# Substitutions in a minibinder against Immunity protein 50

The target is Immunity protein 50 from Bacillaceae, or possibly one domain of it.

Target sequence: MWNDYFSDDKFISMIYSNVPPLKNLRIEKIEISREGDRITIGFDLPMFPDKPPKKWLEKGYSTAFIEIDFFDIKEVNIQSNESSYRGDIEINKDNEADIFTVRIIGTVKTSIKAGVGIIQSVKGY

The binder is a helical miniprotein of 69 residues.

Starting binder: SEKEAFRKEFKEFKELSKELIKRHPKQNRGIESFAKFQVRRLIKKYPNEEYAKQLKKFLAELEEKLKKR

The predicted pose of the binder on its target:
Amino acid sequence: MWNDYFSDDKFISMIYSNVPPLKNLRIEKIEISREGDRITIGFDLPMFPDKPPKKWLEKGYSTAFIEIDFFDIKEVNIQSNESSYRGDIEINKDNEADIFTVRIIGTVKTSIKAGVGIIQSVKGY
Amino acid sequence: SEKEAFRKEFKEFKELSKELIKRHPKQNRGIESFAKFQVRRLIKKYPNEEYAKQLKKFLAELEEKLKKR
């Protein structure tokens, strides 16, 4: 599953019995920052966790939101002609080259190649 | 407390940095970019000269370790 490529996927693996594929997602943001040679992708996970943190249940949350940071950007292309971002996200890592390859297919088309990927935050709302 | 929060986040940063080094033998530049970003973020989040000194010391040590491999 896509989360297995990340060194910091423990929390995601704990809150889902089966980590969902990244299909038909509401994509909140694609943010490019040159300060850290970083791109952030923020999106809703396709379903609420089946093993959520107790605090999320107490707060009545219904959605899990994730932000993933990519560092050392080798390539980035972003195309969209719509004001609303929705699509599939494909995250892979070439084991030999040790490079993340990210593709977004939908109302926004994106391709990213990066050296390092980090799950920056996972939040409920 | 702010001191406990800083220590927790700094510990997590150090642990993740070690794991990235272990798992990403070809990505020194990416690991360094991540670490520089984290140091800047933590200095801004926890404005304190002693914390900044500790974070910068760790960054220098990490950069030296990456240089040697």

The target's site combines strands, carrying Arg38, Phe71, Lys93, Asp98, Val116 and Ile118, with loops, carrying Ser7, Asp8, Glu35 and Asp72. The binder covers it with helix 1, helix 2 and the loop between them.

All structures and outcomes here come from computer prediction, with nothing measured in a lab. Each mutant is compared with the parent sequence, meaning the best design up to that point.

## Leu20→Phe

Binder Leu20, in helix 1, rests against target Val116 and Ile118. Phenylalanine here brings a large predicted loss. The ring reaches the same residues, but binder Leu16 loses touch with target Asp8 and Ile118. The extra bulk probably displaces its neighbor.

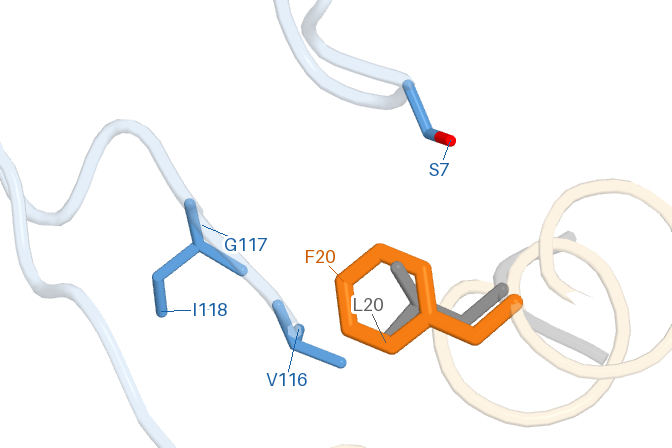
Leu20→Phe beside target Val116 and Ile118, with the old side chain gray, the new one orange and target residues blue. Only one of the repeated predictions is pictured each time, with dashes for its possible hydrogen bonds; the text goes by what most predictions agree on, which may be fewer bonds.

## Ser33→Tyr

Ser33, in binder helix 2, lies against target Phe71. By the model, the tyrosine mutant is far less likely to bind. It has no reliable placement on the target, perhaps because a space that fits serine cannot hold a ring.

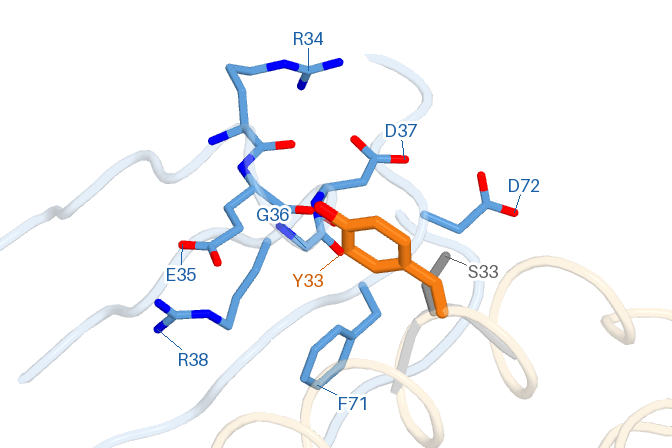
Ser33→Tyr, overlaid on the parent's pose, near target Glu35, Phe71 and Asp72.

## Leu16→Tyr and His24→Asn

Leu16, in helix 1, contacts target Ser7, Asp8 and Ile118, while His24, in the binder's loop, touches target Lys93 and hydrogen-bonds to Asp98. The pair is expected to hurt badly. The binder shifts: Tyr16 hydrogen-bonds to target Asp37, Asn24 only grazes the target, and binder Arg29 loses its salt bridge to target Asp72. Either substitution could be responsible.

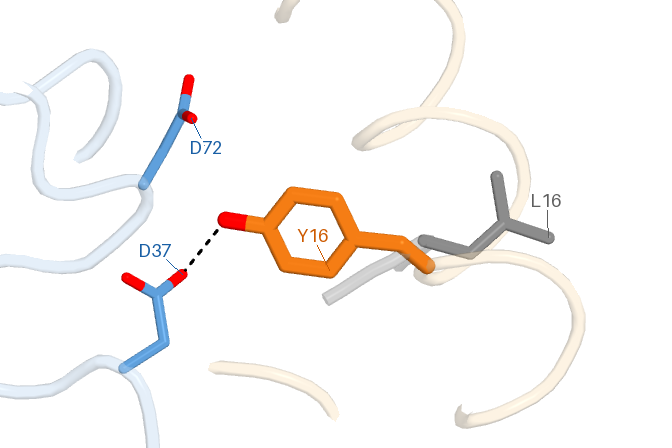
Leu16→Tyr near target Asp37 and Asp72, with the old binder overlaid on the new pose.

## Phe37→Tyr

Phe37, in helix 2, sits against target Arg38 and Phe71. Adding a hydroxyl leaves the prediction essentially unchanged. Tyrosine keeps the same partners, so the ring seems to do the work. The parent sequence stays as it is.

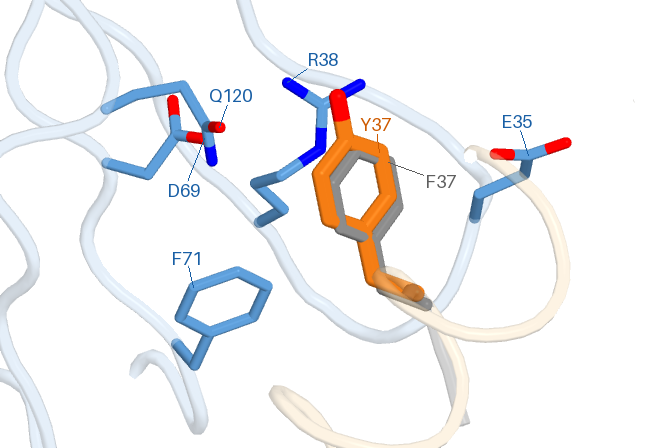
Phe37→Tyr with target Glu35, Arg38 and Phe71.

## Leu16→Arg and Arg29→Gln

Leu16 touches target Ser7, Asp8 and Ile118, and Arg29, in helix 2, forms a salt bridge with target Asp72. The result is a predicted loss. The binder repositions, with Arg16 pairing with target Asp37 and Gln29 brushing the residues Leu16 used to cover. Moving the positive charge may draw the binder into a poorer fit.

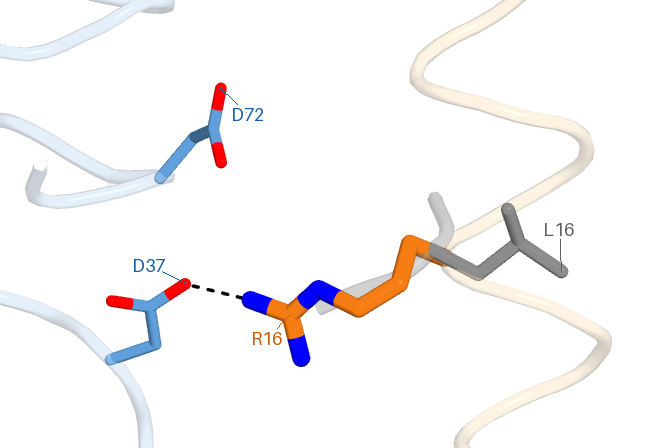
Leu16→Arg near target Asp37 and Asp72, with the old binder superposed on the new pose.

## Leu16→Phe, Leu20→Asn and Lys26→Arg

Both leucines contact target Ile118, and Lys26, in the binder's loop, hydrogen-bonds to the backbone of target Glu96. This mutant is much less likely to bind, by the model, and no dependable complex emerges. A polar asparagine would suit the hydrophobic patch poorly, though the three effects cannot be separated.

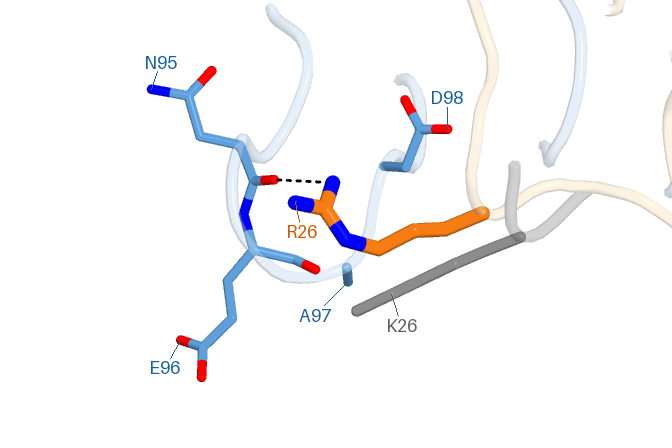
Lys26→Arg beside target Asn95, Glu96, Ala97 and Asp98.

## His24→Tyr

Binder His24 lies against target Lys93 and Asp98 and hydrogen-bonds to the latter. Tyrosine alone causes a large predicted loss, leaving the binding mode uncertain. Its longer ring probably cannot place a hydrogen-bond donor where histidine does.

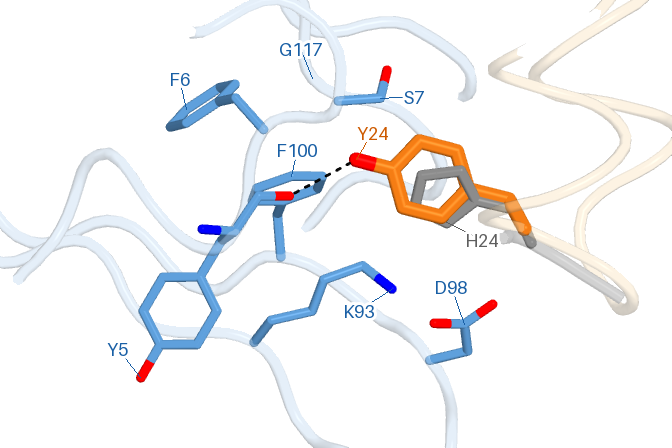
His24→Tyr among target Lys93, Asp98 and Phe100.

## Arg23→Asn, Phe37→Tyr and Arg41→Leu

Arg23, in helix 1, hydrogen-bonds to the backbone of target Asp4 and Phe6 and touches Ser7. In helix 2, Phe37 meets target Arg38 and Phe71, while Arg41 skims target Gln120. Together the substitutions are expected to help, and this mutant becomes the parent sequence.

Asn23 hydrogen-bonds to target Ser7 and, through its own backbone, to Lys93. Tyr37 adds contact with target Glu35, Leu41 stays peripheral, and binder Lys26 now engages target Asp98. Since Phe37→Tyr alone was neutral, the gain probably involves an arginine replacement, perhaps by letting the loop settle closer.

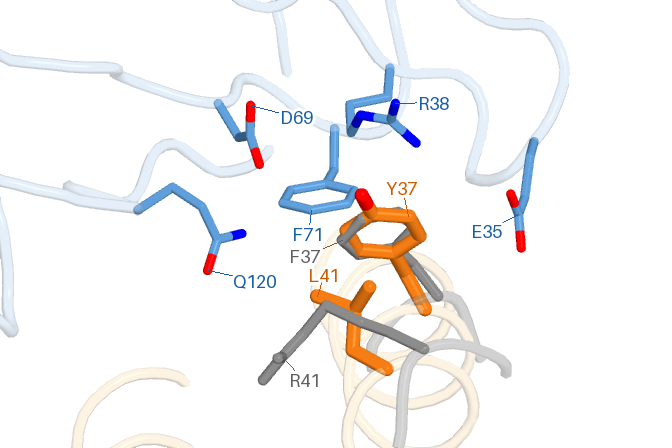
Phe37→Tyr and Arg41→Leu with target Glu35, Arg38, Phe71 and Gln120.

## Gln27→Met, Arg29→Thr and Gly30→Met

Gln27, in the binder's loop, hydrogen-bonds to the backbone of target Ala97 and Asp98 and touches Gly115. In helix 2, Arg29 contacts target Asp72, and Gly30 bonds to that residue through its backbone. The predicted loss is large, and the model cannot dock the mutant convincingly. Lost polar groups or new bulk at the glycine could explain it.

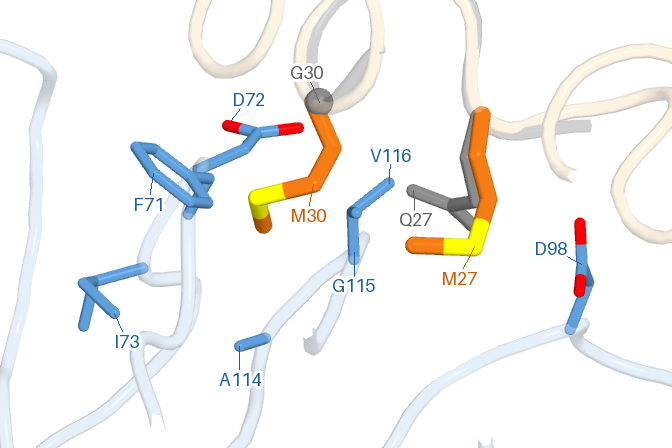
Gln27→Met and Gly30→Met, overlaid on the parent's pose, near target Asp72, Asp98 and Gly115.

## His24→Tyr alongside Asn23, Tyr37 and Leu41

In the current parent sequence, His24 touches target Lys93, Asp98 and Phe100, still hydrogen-bonding to Asp98. Tyrosine is expected to hurt here too. It contacts target Lys93, Phe100 and Val116, but neither it nor binder Lys26 holds on to Asp98. Extra hydrophobic contact apparently cannot replace that polar attachment.

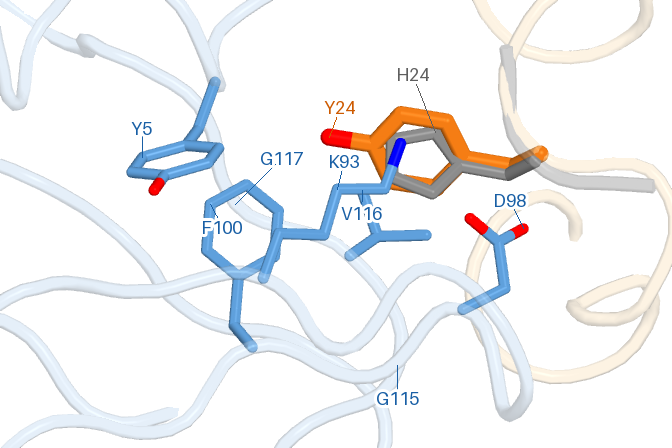
His24→Tyr with target Lys93, Asp98, Phe100 and Val116.

## Glu19→Ala

Glu19, in helix 1, makes only glancing contact with target Ser7. The alanine mutant is more likely to bind, by the model, and is carried forward. Ala19 is just as marginal, so contacts do not explain the gain. Alanine's preference for helices, or one less negative charge near an acidic surface, may contribute.

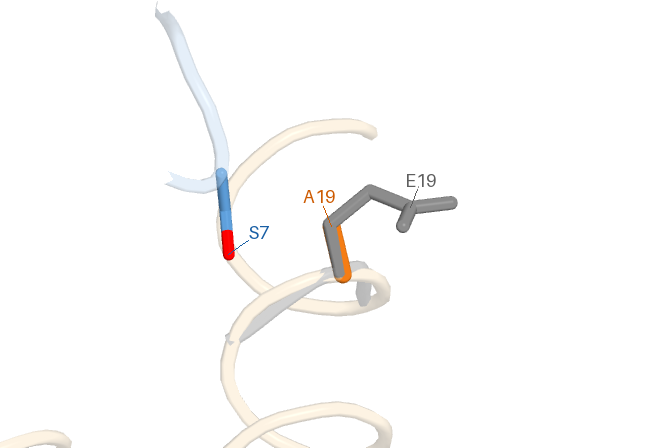
Glu19→Ala next to target Ser7.

## His24→Tyr and Tyr37→Phe

His24 hydrogen-bonds to target Asp98, and Tyr37 contacts target Glu35, Arg38 and Phe71. Changing both gives a large predicted loss. Tyr24 bonds to the backbone of target Tyr5 instead of to Asp98, and Phe37 no longer reaches Glu35. The earlier mutants make Tyr24 the main suspect, though losing the hydroxyl at binder position 37 may add to the cost.

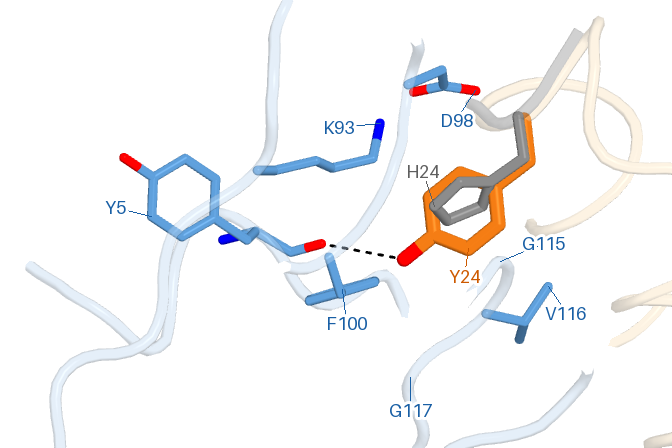
His24→Tyr near target Tyr5, Lys93, Asp98 and Phe100.

## Leu16→Ile and Arg29→Glu

Leu16 lies against target Ser7, Asp8 and Ile118, while Arg29 pairs with target Asp72. By the model, binding becomes far less likely. Ile16 retains only Asp8, and Glu29 puts a negative charge beside Asp72. Repulsion in place of a salt bridge is a plausible cause, as is the poorer reach of isoleucine.

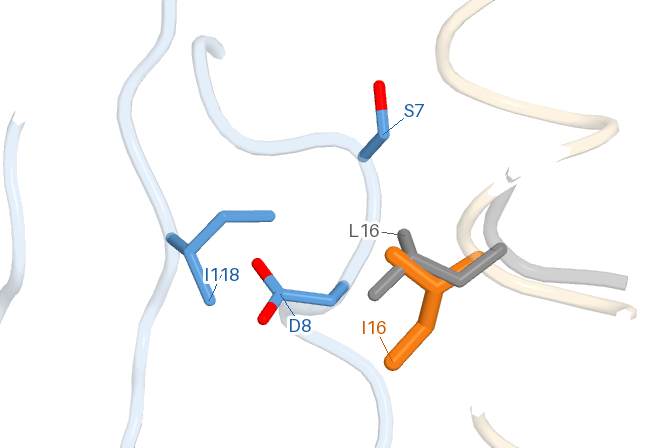
Leu16→Ile with target Ser7, Asp8 and Ile118.

## Leu16→Met and Ala19→Gly

Leu16 contacts target Ser7, Asp8 and Ile118, and nearby Ala19 just brushes Ser7. These substitutions are expected to hurt considerably. Met16 keeps Asp8 and Ile118, but Gly19 has no lasting contact, binder Asn23 loses its bond to target Ser7, and binder Lys26 releases target Asp98. Glycine may loosen helix 1, although methionine could share the blame.

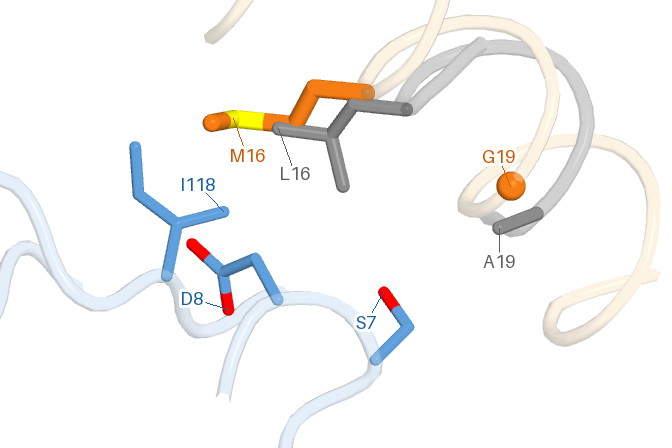
Leu16→Met and Ala19→Gly beside target Ser7, Asp8 and Ile118.

## Phe34→Met and Leu62→Val

Phe34, in helix 2, rests on target Phe71 and Ile118, whereas Leu62, in helix 3, makes no consistent contact with the target. The pair yields a predicted gain and joins the parent sequence.

Met34 keeps both partners and adds target Val116, while binder Leu20 withdraws from Val116 and Ile118. Binder His24 gains a hydrogen bond to target Lys93, and Asn23 loses its bond to target Ser7. Flexible methionine may follow the hydrophobic surface better than a rigid ring. Val62 stays off the interface, but could act through the binder's fold.

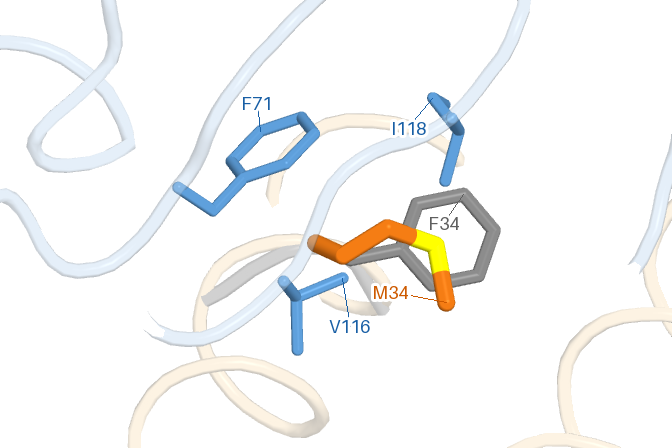
Phe34→Met against target Phe71, Val116 and Ile118.

## Leu16→Met and Leu20→Tyr

Leu16 now contacts target Asp8 and Ile118, and Leu20 only skims Ser7 and Val116. The model rates this mutant less likely to bind. Met16 keeps leucine's partners, while Tyr20 spreads across target Ser7, Asp8, Val116 and Ile118 and hydrogen-bonds to Asp8 and the Gly117 backbone. However, binder Tyr37 and Arg40 both lose target Glu35. As with Phe20, a ring here may make its contacts at the expense of others.

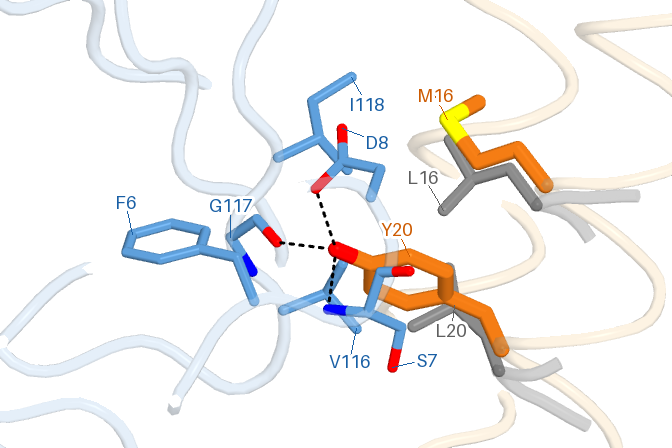
Leu20→Tyr and Leu16→Met with target Ser7, Asp8, Val116, Gly117 and Ile118.

## Ala19→Pro, Lys26→Ile and Gln27→Tyr

Ala19 lightly touches target Ser7, while Lys26 and Gln27 hydrogen-bond to the target backbone from Glu96 to Asp98. A large predicted loss follows, with no trustworthy arrangement of the complex. Proline tends to break helices, and the loop's new side chains are unlikely to reproduce those bonds, so several causes are possible.

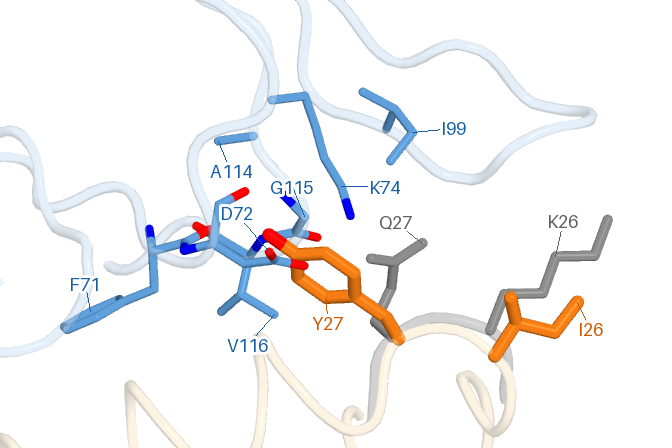
Gln27→Tyr and Lys26→Ile, overlaid on the parent's pose, near target Asp72, Ile99 and Gly115.

## Arg40→Leu

Arg40, in helix 2, forms a salt bridge with target Glu35. Leucine is expected to make no real difference. It still touches Glu35, which suggests the charge pairing contributes little, perhaps because water competes for it. The parent sequence keeps arginine.

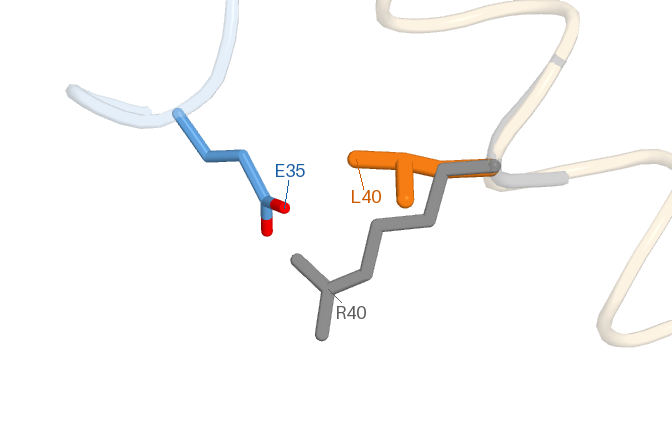
Arg40→Leu beside target Glu35.

## Leu16→Met, Asn23→Asp and Gln27→Thr

Leu16 contacts target Asp8 and Ile118, Asn23 grazes target Asp98, and Gln27 bonds to the backbone of target Ala97 and Asp98. The combination is expected to hurt severely. Met16 keeps the same partners and Asp23 hydrogen-bonds to target Ser7, but Thr27 touches only Gly115, and binder His24 loses its bond to target Lys93. Threonine is probably too short to stand in for glutamine, and aspartate adds charge near an acidic loop.

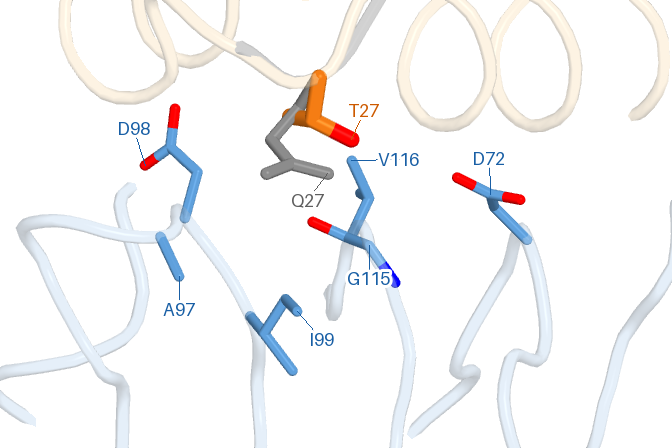
Gln27→Thr near target Ala97, Asp98 and Gly115.

## The resulting design and the target's preferences

The best design carries Glu19→Ala, Arg23→Asn, Phe34→Met, Phe37→Tyr, Arg41→Leu and Leu62→Val. By the model, it is far more likely to bind than the starting binder, and its interface is predicted with confidence.

Final binder: SEKEAFRKEFKEFKELSKALIKNHPKQNRGIESMAKYQVRLLIKKYPNEEYAKQLKKFLAEVEEKLKKR

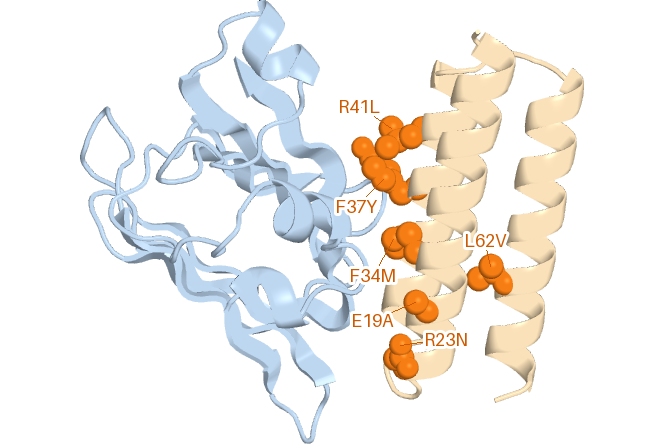
The final complex, with the target pale blue, the binder pale orange and side chains that differ from the start as orange spheres.

The predictions favor a polar binder loop at target Lys93 and Glu96 to Asp98. His24 has the most direct support, since tyrosine alone is expected to hurt in both backgrounds tested. Gln27 and Lys26 supply bonds to the target backbone, although they were only replaced in combinations.

Over target Phe71, Val116 and Ile118, the model prefers moderately sized hydrophobic side chains, with Leu16 and Met34 in contact and Leu20 alongside. Every mutant replacing Leu16 is a predicted loss, though none changes it alone. Binder position 33 appears to need a small residue such as serine, while position 37 accommodates an aromatic ring against target Arg38 and Phe71.

Among the polar contacts of helix 2, the predictions favor keeping Arg29 opposite target Asp72, again on evidence from combinations. Arg40's charge seems dispensable, and binder Gln38's hydrogen bond to target Gln120 is untested. In helix 1, alanine is preferred to glutamate at position 19.

The predictions argue against large rings at binder positions 20, 24 and 33 and, less directly, against an acid at 29 or glycine or proline at 19. They give no reason to add contacts at the cost of those already holding the binder in place.